The target is hydroxyacylglutathione hydrolase, from Eumetazoa.

Target sequence: MFSRTAGKLQPSRIFRCLITKSTLGIPPARTMADVTIIGALDDNYMYLITCPETKEAAIVDPVNPEKVLETVEKQGVNLTTVLTTHHHWDHAGGNEKLLHLKPGLKVYGGDHRIKQLTDLVNRDEVEIKIGALTASTRFTPCHTTGHVCFYIPGKEDKPPVVFTGDTLFLAGCGKFFEGTAAHMQEAMDKLGQLPDDTLVYCGHEYTVNNLKFAQQVESDNQNTQRKLEWAIARRSAHQPTIPSTIAEEKTYNPFMRTRIPAVQKHASQTDAVSTMDSLRCEKDNFRTS

Starting minibinder sequence: MKLPTREELLEALREATLGDLTNITAEDYRSAYDVYKRRYPDHGDISEDDGERMFLALRDELR

Every structure and binding effect described here is a computational prediction, not a measurement.

## Trial 1: T17W

Would you keep the T17W variant or drop it?

Prediction: Drop it; modelled binding suffers greatly. The binder's Thr17, in helix 1, makes a backbone hydrogen bond to the target's Arg287. With tryptophan there, the binder cannot be placed reliably on the target. The large ring may not fit, but no contacts are available to confirm this.

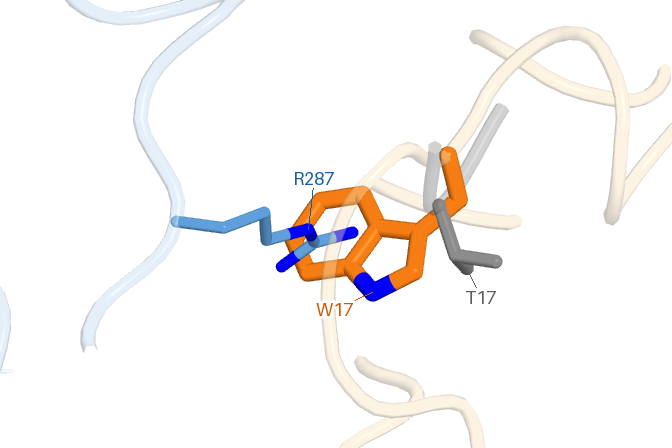
T17W laid onto the parent's pose near the target's Arg287, with the old side chain gray, the new one orange and the target blue. Throughout, dashed lines are the polar contacts of just the one model drawn; the text counts only contacts that most of the models share.

## Trial 2: F55L

Should you expect F55L to boost binding?

Prediction: No, expect a decline. The binder's Phe55, in helix 3, has no consistent contact with the target, yet leucine leaves the binding orientation uncertain. The contacts do not explain this; the ring may help support the binder's own fold.

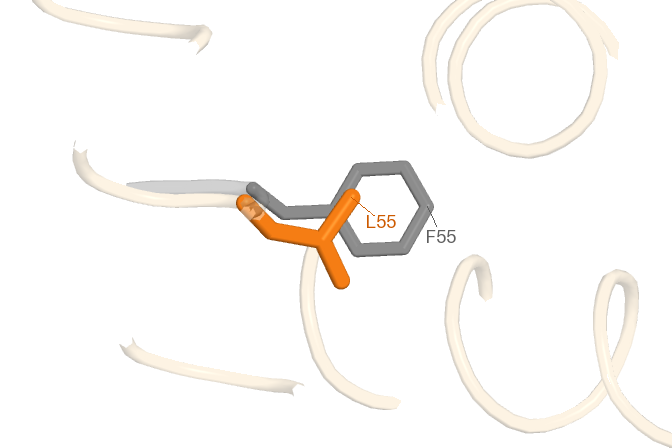
F55L, with no target residue near enough to be drawn.

## Trial 3: R30Y

Does R30Y compromise recognition of the target?

Prediction: No, recognition is predicted to improve. The binder's Arg30, in helix 2, rests against the target's Phe177. Tyrosine keeps that contact, adds the target's His88 and Trp89, and hydrogen-bonds to the Trp89 backbone. A ring tipped with a hydroxyl plausibly suits this aromatic patch better than a flexible, charged chain.

The binder also shifts: its Ala26 meets the target's Trp89 and Asp90, while its Asp28 loses a salt bridge to the target's Arg287. R30Y joins the parent sequence, the running best on which each trial builds.

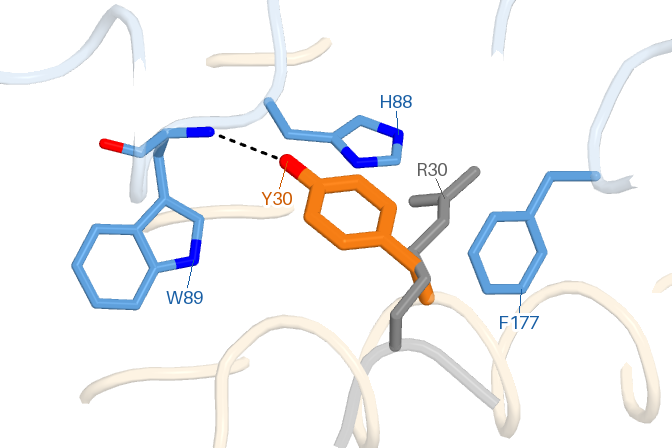
R30Y with the target's His88, Trp89 and Phe177.

## Trial 4: S31D

What impact does S31D have on binding strength?

Prediction: Computed binding strength decreases. The binder's Ser31, in helix 2, hydrogen-bonds to the target's Lys175 and touches Phe177. Aspartate forms a salt bridge with Lys175 but leaves Phe177. The binder's Ala26 also trades its contacts with the target's Trp89 and Asp90 for a backbone hydrogen bond to Tyr206. The new charge pair apparently does not repay the rearrangement, and serine stays.

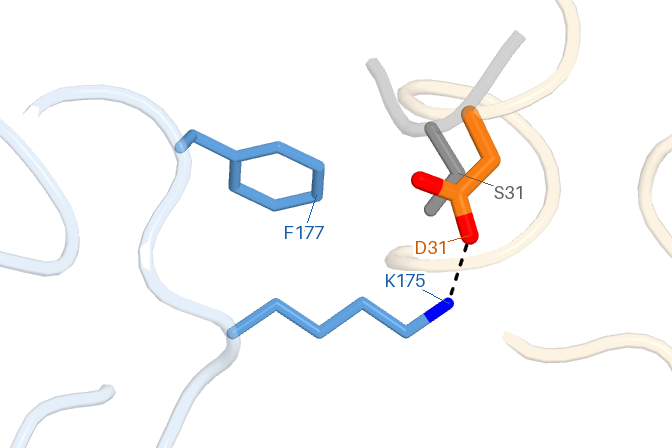
S31D with the target's Lys175 and Phe177.

## Trial 5: S31Q

Is binding better after S31Q, or not?

Prediction: It is not; predicted binding is worse. Glutamine could in principle replace the hydrogen bond from the binder's Ser31 to the target's Lys175, but no dependable arrangement of the complex emerges. The cause therefore remains unclear.

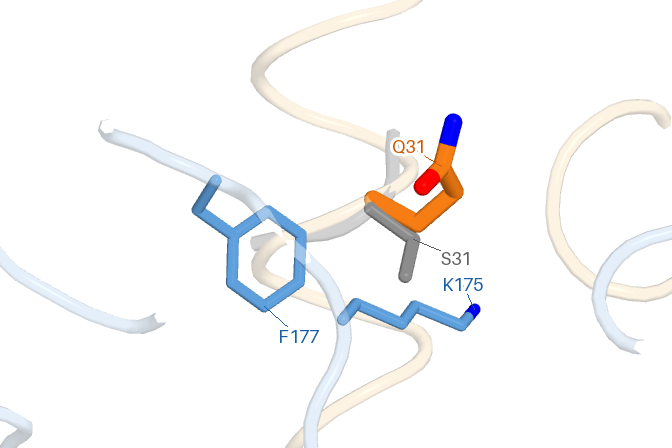
S31Q beside the target's Lys175 and Phe177.

## Trial 6: E27D

Would you keep the E27D variant or drop it?

Prediction: Either way; modelled binding hardly shifts. The binder's Glu27, in helix 2, lies against the target's Phe177 and Tyr206 and hydrogen-bonds to the latter. The shorter aspartate gives up these contacts and sits near the target's Asp90 and Asp166, which share its charge. That looks unfavorable, so the contacts do not account for the tie. The parent sequence retains Glu27.

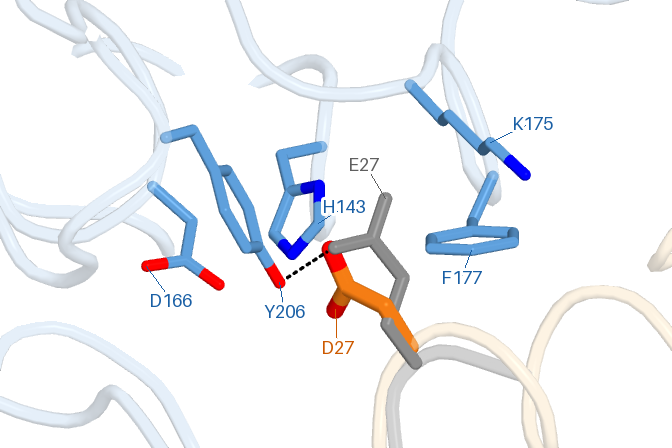
E27D among the target's His143, Asp166, Lys175, Phe177 and Tyr206.

## Trial 7: L18G

Should you expect L18G to boost binding?

Prediction: No, expect about the same binding. The binder's Leu18, in a loop, touches the target's Asn285 and Arg287 and makes a backbone hydrogen bond to Arg287. Glycine holds none of these contacts, which suggests that they contribute little. Leu18 stays in place.

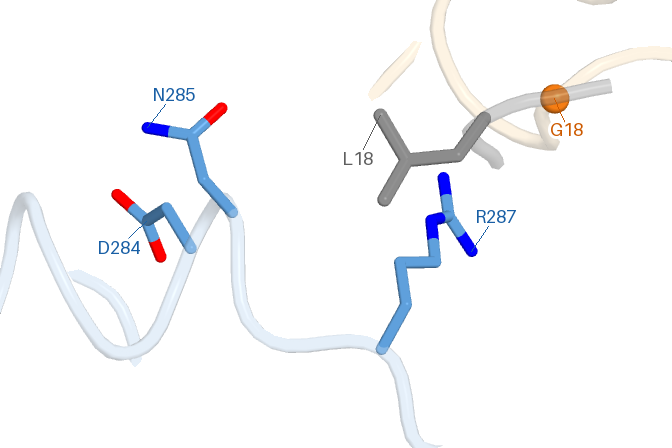
L18G with the target's Asp284, Asn285 and Arg287.

## Trial 8: D60E

Does D60E compromise recognition of the target?

Prediction: No, computed recognition improves. Neither aspartate nor glutamate at binder position 60, in helix 3, makes a lasting target contact in this comparison. The only addition is a close approach of like charges, the binder's Glu27 and the target's Asp166, which does not explain a gain. Glutamate's greater preference for helices might. D60E is carried forward alongside R30Y.

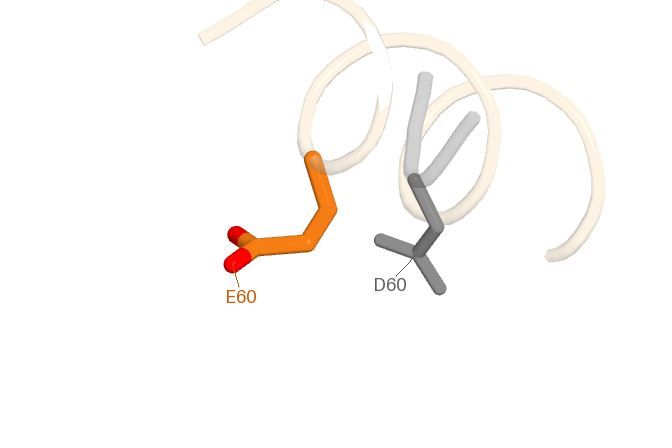
D60E, with no target residue close enough to show.

## Trial 9: E48T

How does E48T affect the binding strength of this binder?

Prediction: Predicted binding strength decreases sharply. The binder's Glu48, in helix 3, sits against the target's His87 and hydrogen-bonds both to it and to the Trp89 backbone. Threonine touches the target's Trp89 and Gly93 but makes neither bond. Its short, branched side chain probably cannot reach the same partners.

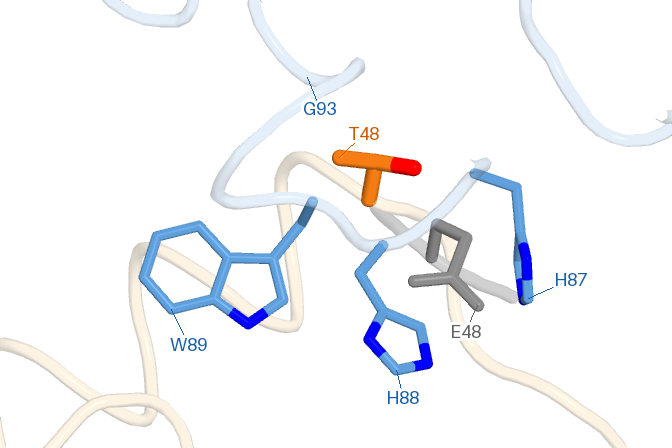
E48T with the target's His87, His88, Trp89 and Gly93.

## Trial 10: F55L

With R30Y and D60E in the parent sequence, is binding better after F55L, or not?

Prediction: It is not; modelled binding is far worse. The binder's Phe55 now leans on the target's Trp89. Leucine loses that contact, and the binder's Leu56 meets Trp89 instead. Lost aromatic packing may add to the cost, but F55L also hurts in trial 2, where there is no such contact to lose.

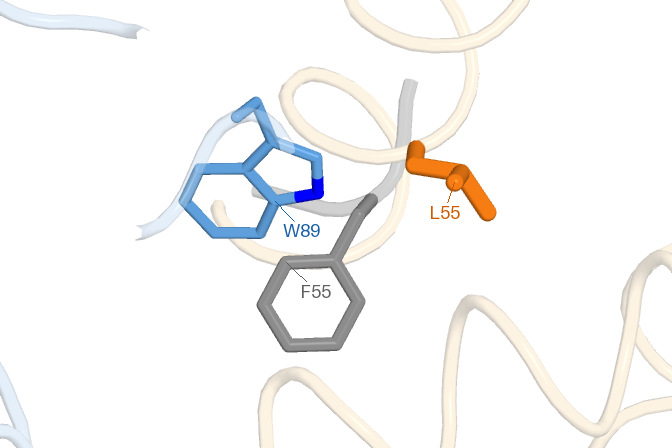
F55L near the target's Trp89.

## Trial 11: E48D

Would you keep the E48D variant or drop it?

Prediction: Drop it; binding is expected to suffer badly. Aspartate has the charge of the binder's Glu48 but is one carbon shorter. It only grazes the target's His87, and the hydrogen bonds to His87 and the Trp89 backbone disappear. The binder's Asp34 also leaves the target's Phe177. Charge without reach appears to be insufficient.

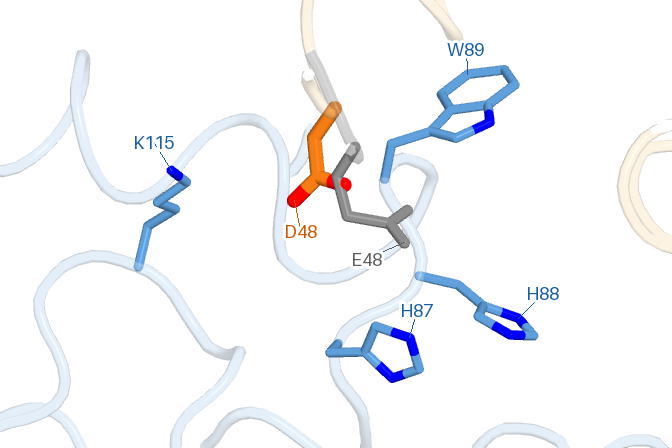
E48D with the target's His87, His88, Trp89 and Lys115.

## Trial 12: E48M

Should you expect E48M to boost binding?

Prediction: No, expect a steep decline. Methionine still lies against the target's His87, but it makes neither hydrogen bond of the binder's Glu48. The binder's Leu56 also replaces Phe55 against the target's Trp89. Together, the three substitutions suggest that position 48 needs both length and a strong hydrogen-bond acceptor, and Glu48 stays.

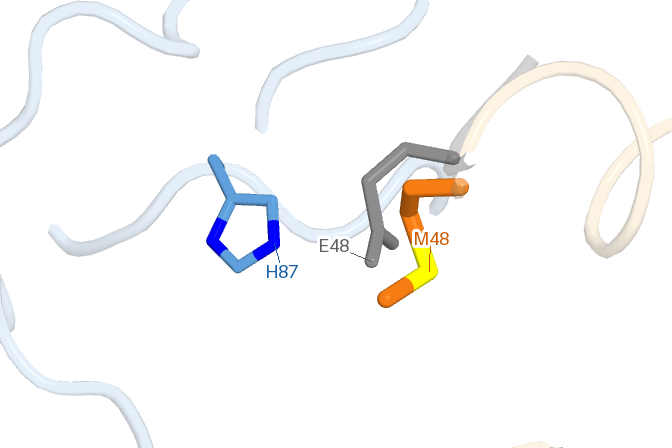
E48M at the target's His87, with the parent binder laid onto the new pose.

## Trial 13: E52F

Does E52F compromise recognition of the target?

Prediction: No, predicted recognition improves greatly. The binder's Glu52, in helix 3, touches the target's Trp89, while phenylalanine lies against both Trp89 and Asp90. The ring likely gives the tryptophan a better packing partner, and the change removes a negative charge from beside an acidic part of the target.

The binder repositions as well. Its Ala26 leaves Trp89 and Asp90, its Thr25 and Ala26 engage the target's Tyr206, and its Asn23 gains a backbone hydrogen bond to the target's Arg287. E52F joins the parent sequence.

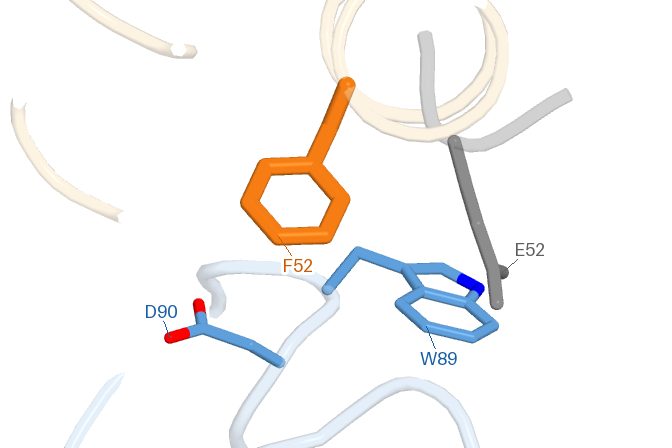
E52F with the target's Trp89 and Asp90.

## Trial 14: S31M

What is the impact of S31M on binding strength?

Prediction: Computed binding strength is essentially unaffected. The binder's Ser31 hydrogen-bonds to the target's Lys175, whereas methionine rests against that lysine. Nonpolar contact with the lysine's carbon chain may offset the lost bond. The parent sequence keeps serine.

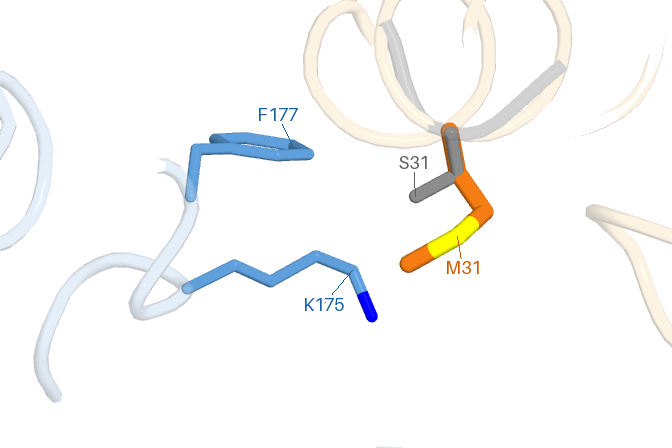
S31M near the target's Lys175 and Phe177.

## Trial 15: F52S

Is binding better after F52S, or not?

Prediction: It is not; predicted binding is much worse. The binder's Phe52 contacts the target's Trp89 and Asp90, but serine merely brushes Trp89. The binder's Tyr30 loses a hydrogen bond to Asp90, and its Glu27 parts from the target's His143 and Phe177. A new salt bridge from the binder's Arg59 to the target's Asp42 does not compensate. Since serine is also uncharged, phenylalanine's benefit probably depends on its large ring and not just on removing a charge.

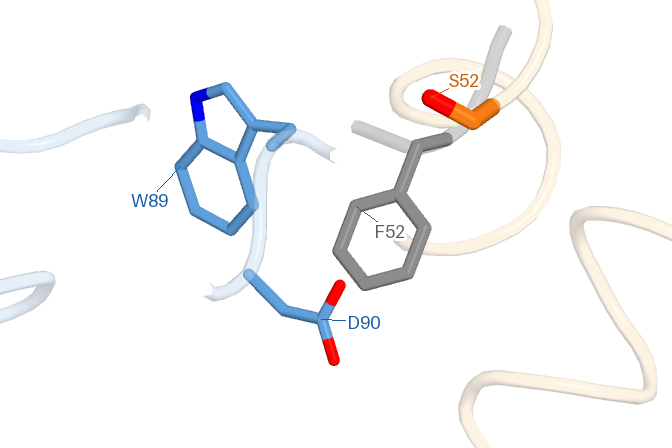
F52S beside the target's Trp89 and Asp90.

## Trial 16: F55M

Would you keep the F55M variant or drop it?

Prediction: Drop it; modelled binding suffers. In this parent sequence, neither the binder's Phe55 nor its replacement holds a steady contact with the target. The only gain, a salt bridge from the binder's Arg59 to the target's Asp42, does not explain a decline. A role for the ring in supporting the binder's shape would fit this trial and both leucine trials.

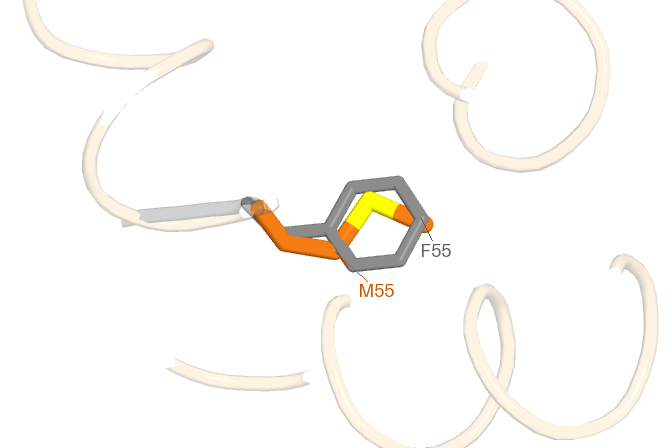
F55M, with no target residue within drawing range.

## Trial 17: T25S

Should you expect T25S to boost binding?

Prediction: No, expect little difference. The binder's Thr25, in the loop before helix 2, touches the target's Tyr206, and serine does too. The binder's Glu27 adds a backbone hydrogen bond to Tyr206 without evident benefit. Threonine's methyl group seems dispensable, though the change is not carried forward.

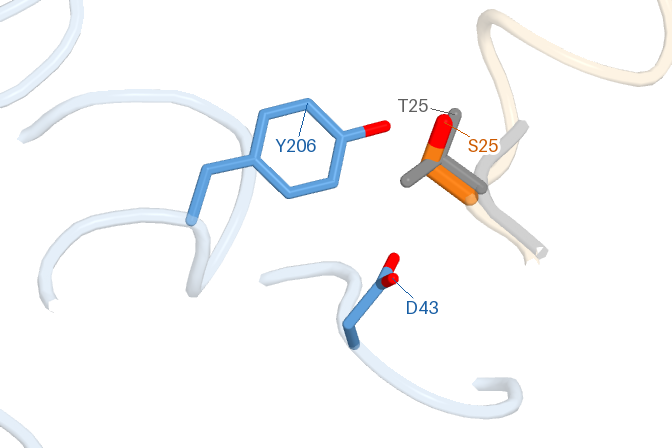
T25S with the target's Asp43 and Tyr206.

## The final design

The best design overall comes from trial 13. It carries R30Y, E52F and D60E, is predicted to bind far better than the starting sequence, and has a confidently modelled interface.

Final sequence: MKLPTREELLEALREATLGDLTNITAEDYYSAYDVYKRRYPDHGDISEDDGFRMFLALREELR

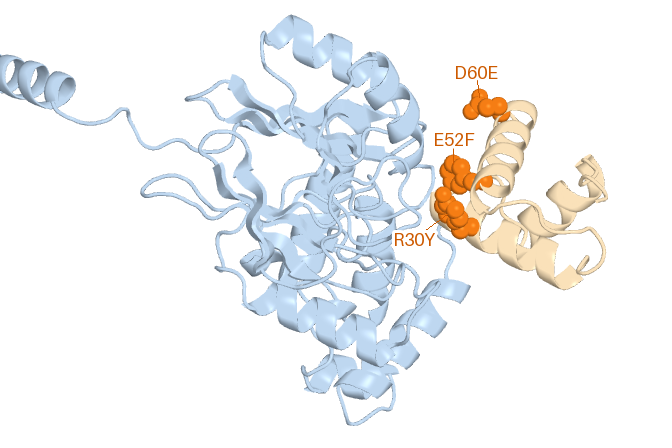
The whole final complex, with the target pale blue, the binder pale orange and the side chains that differ from the start as orange spheres.

## What this target wants from a binder

The predictions favor aromatic side chains and well-placed hydrogen bonds along the target's loop from His87 to Asp90. Three binder positions stand out. Tyrosine at 30 packs against the target's His88 and Phe177 while bonding to Asp90 and the Trp89 backbone. Phenylalanine at 52 covers Trp89 and Asp90. Glutamate at 48 has the reach to hydrogen-bond to His87. The predictions also favor phenylalanine at binder position 55 and glutamate at 60, perhaps for the sake of the binder's own structure.

Contacts around the target's Lys175, Tyr206 and Arg287 appear more forgiving, since the binder tolerates glycine at 18, serine at 25, aspartate at 27 and methionine at 31, each tried singly. The predictions argue against tryptophan at 17, aspartate or glutamine at 31, a shorter or nonpolar side chain at 48, serine or glutamate at 52, and leucine or methionine in place of the ring at 55.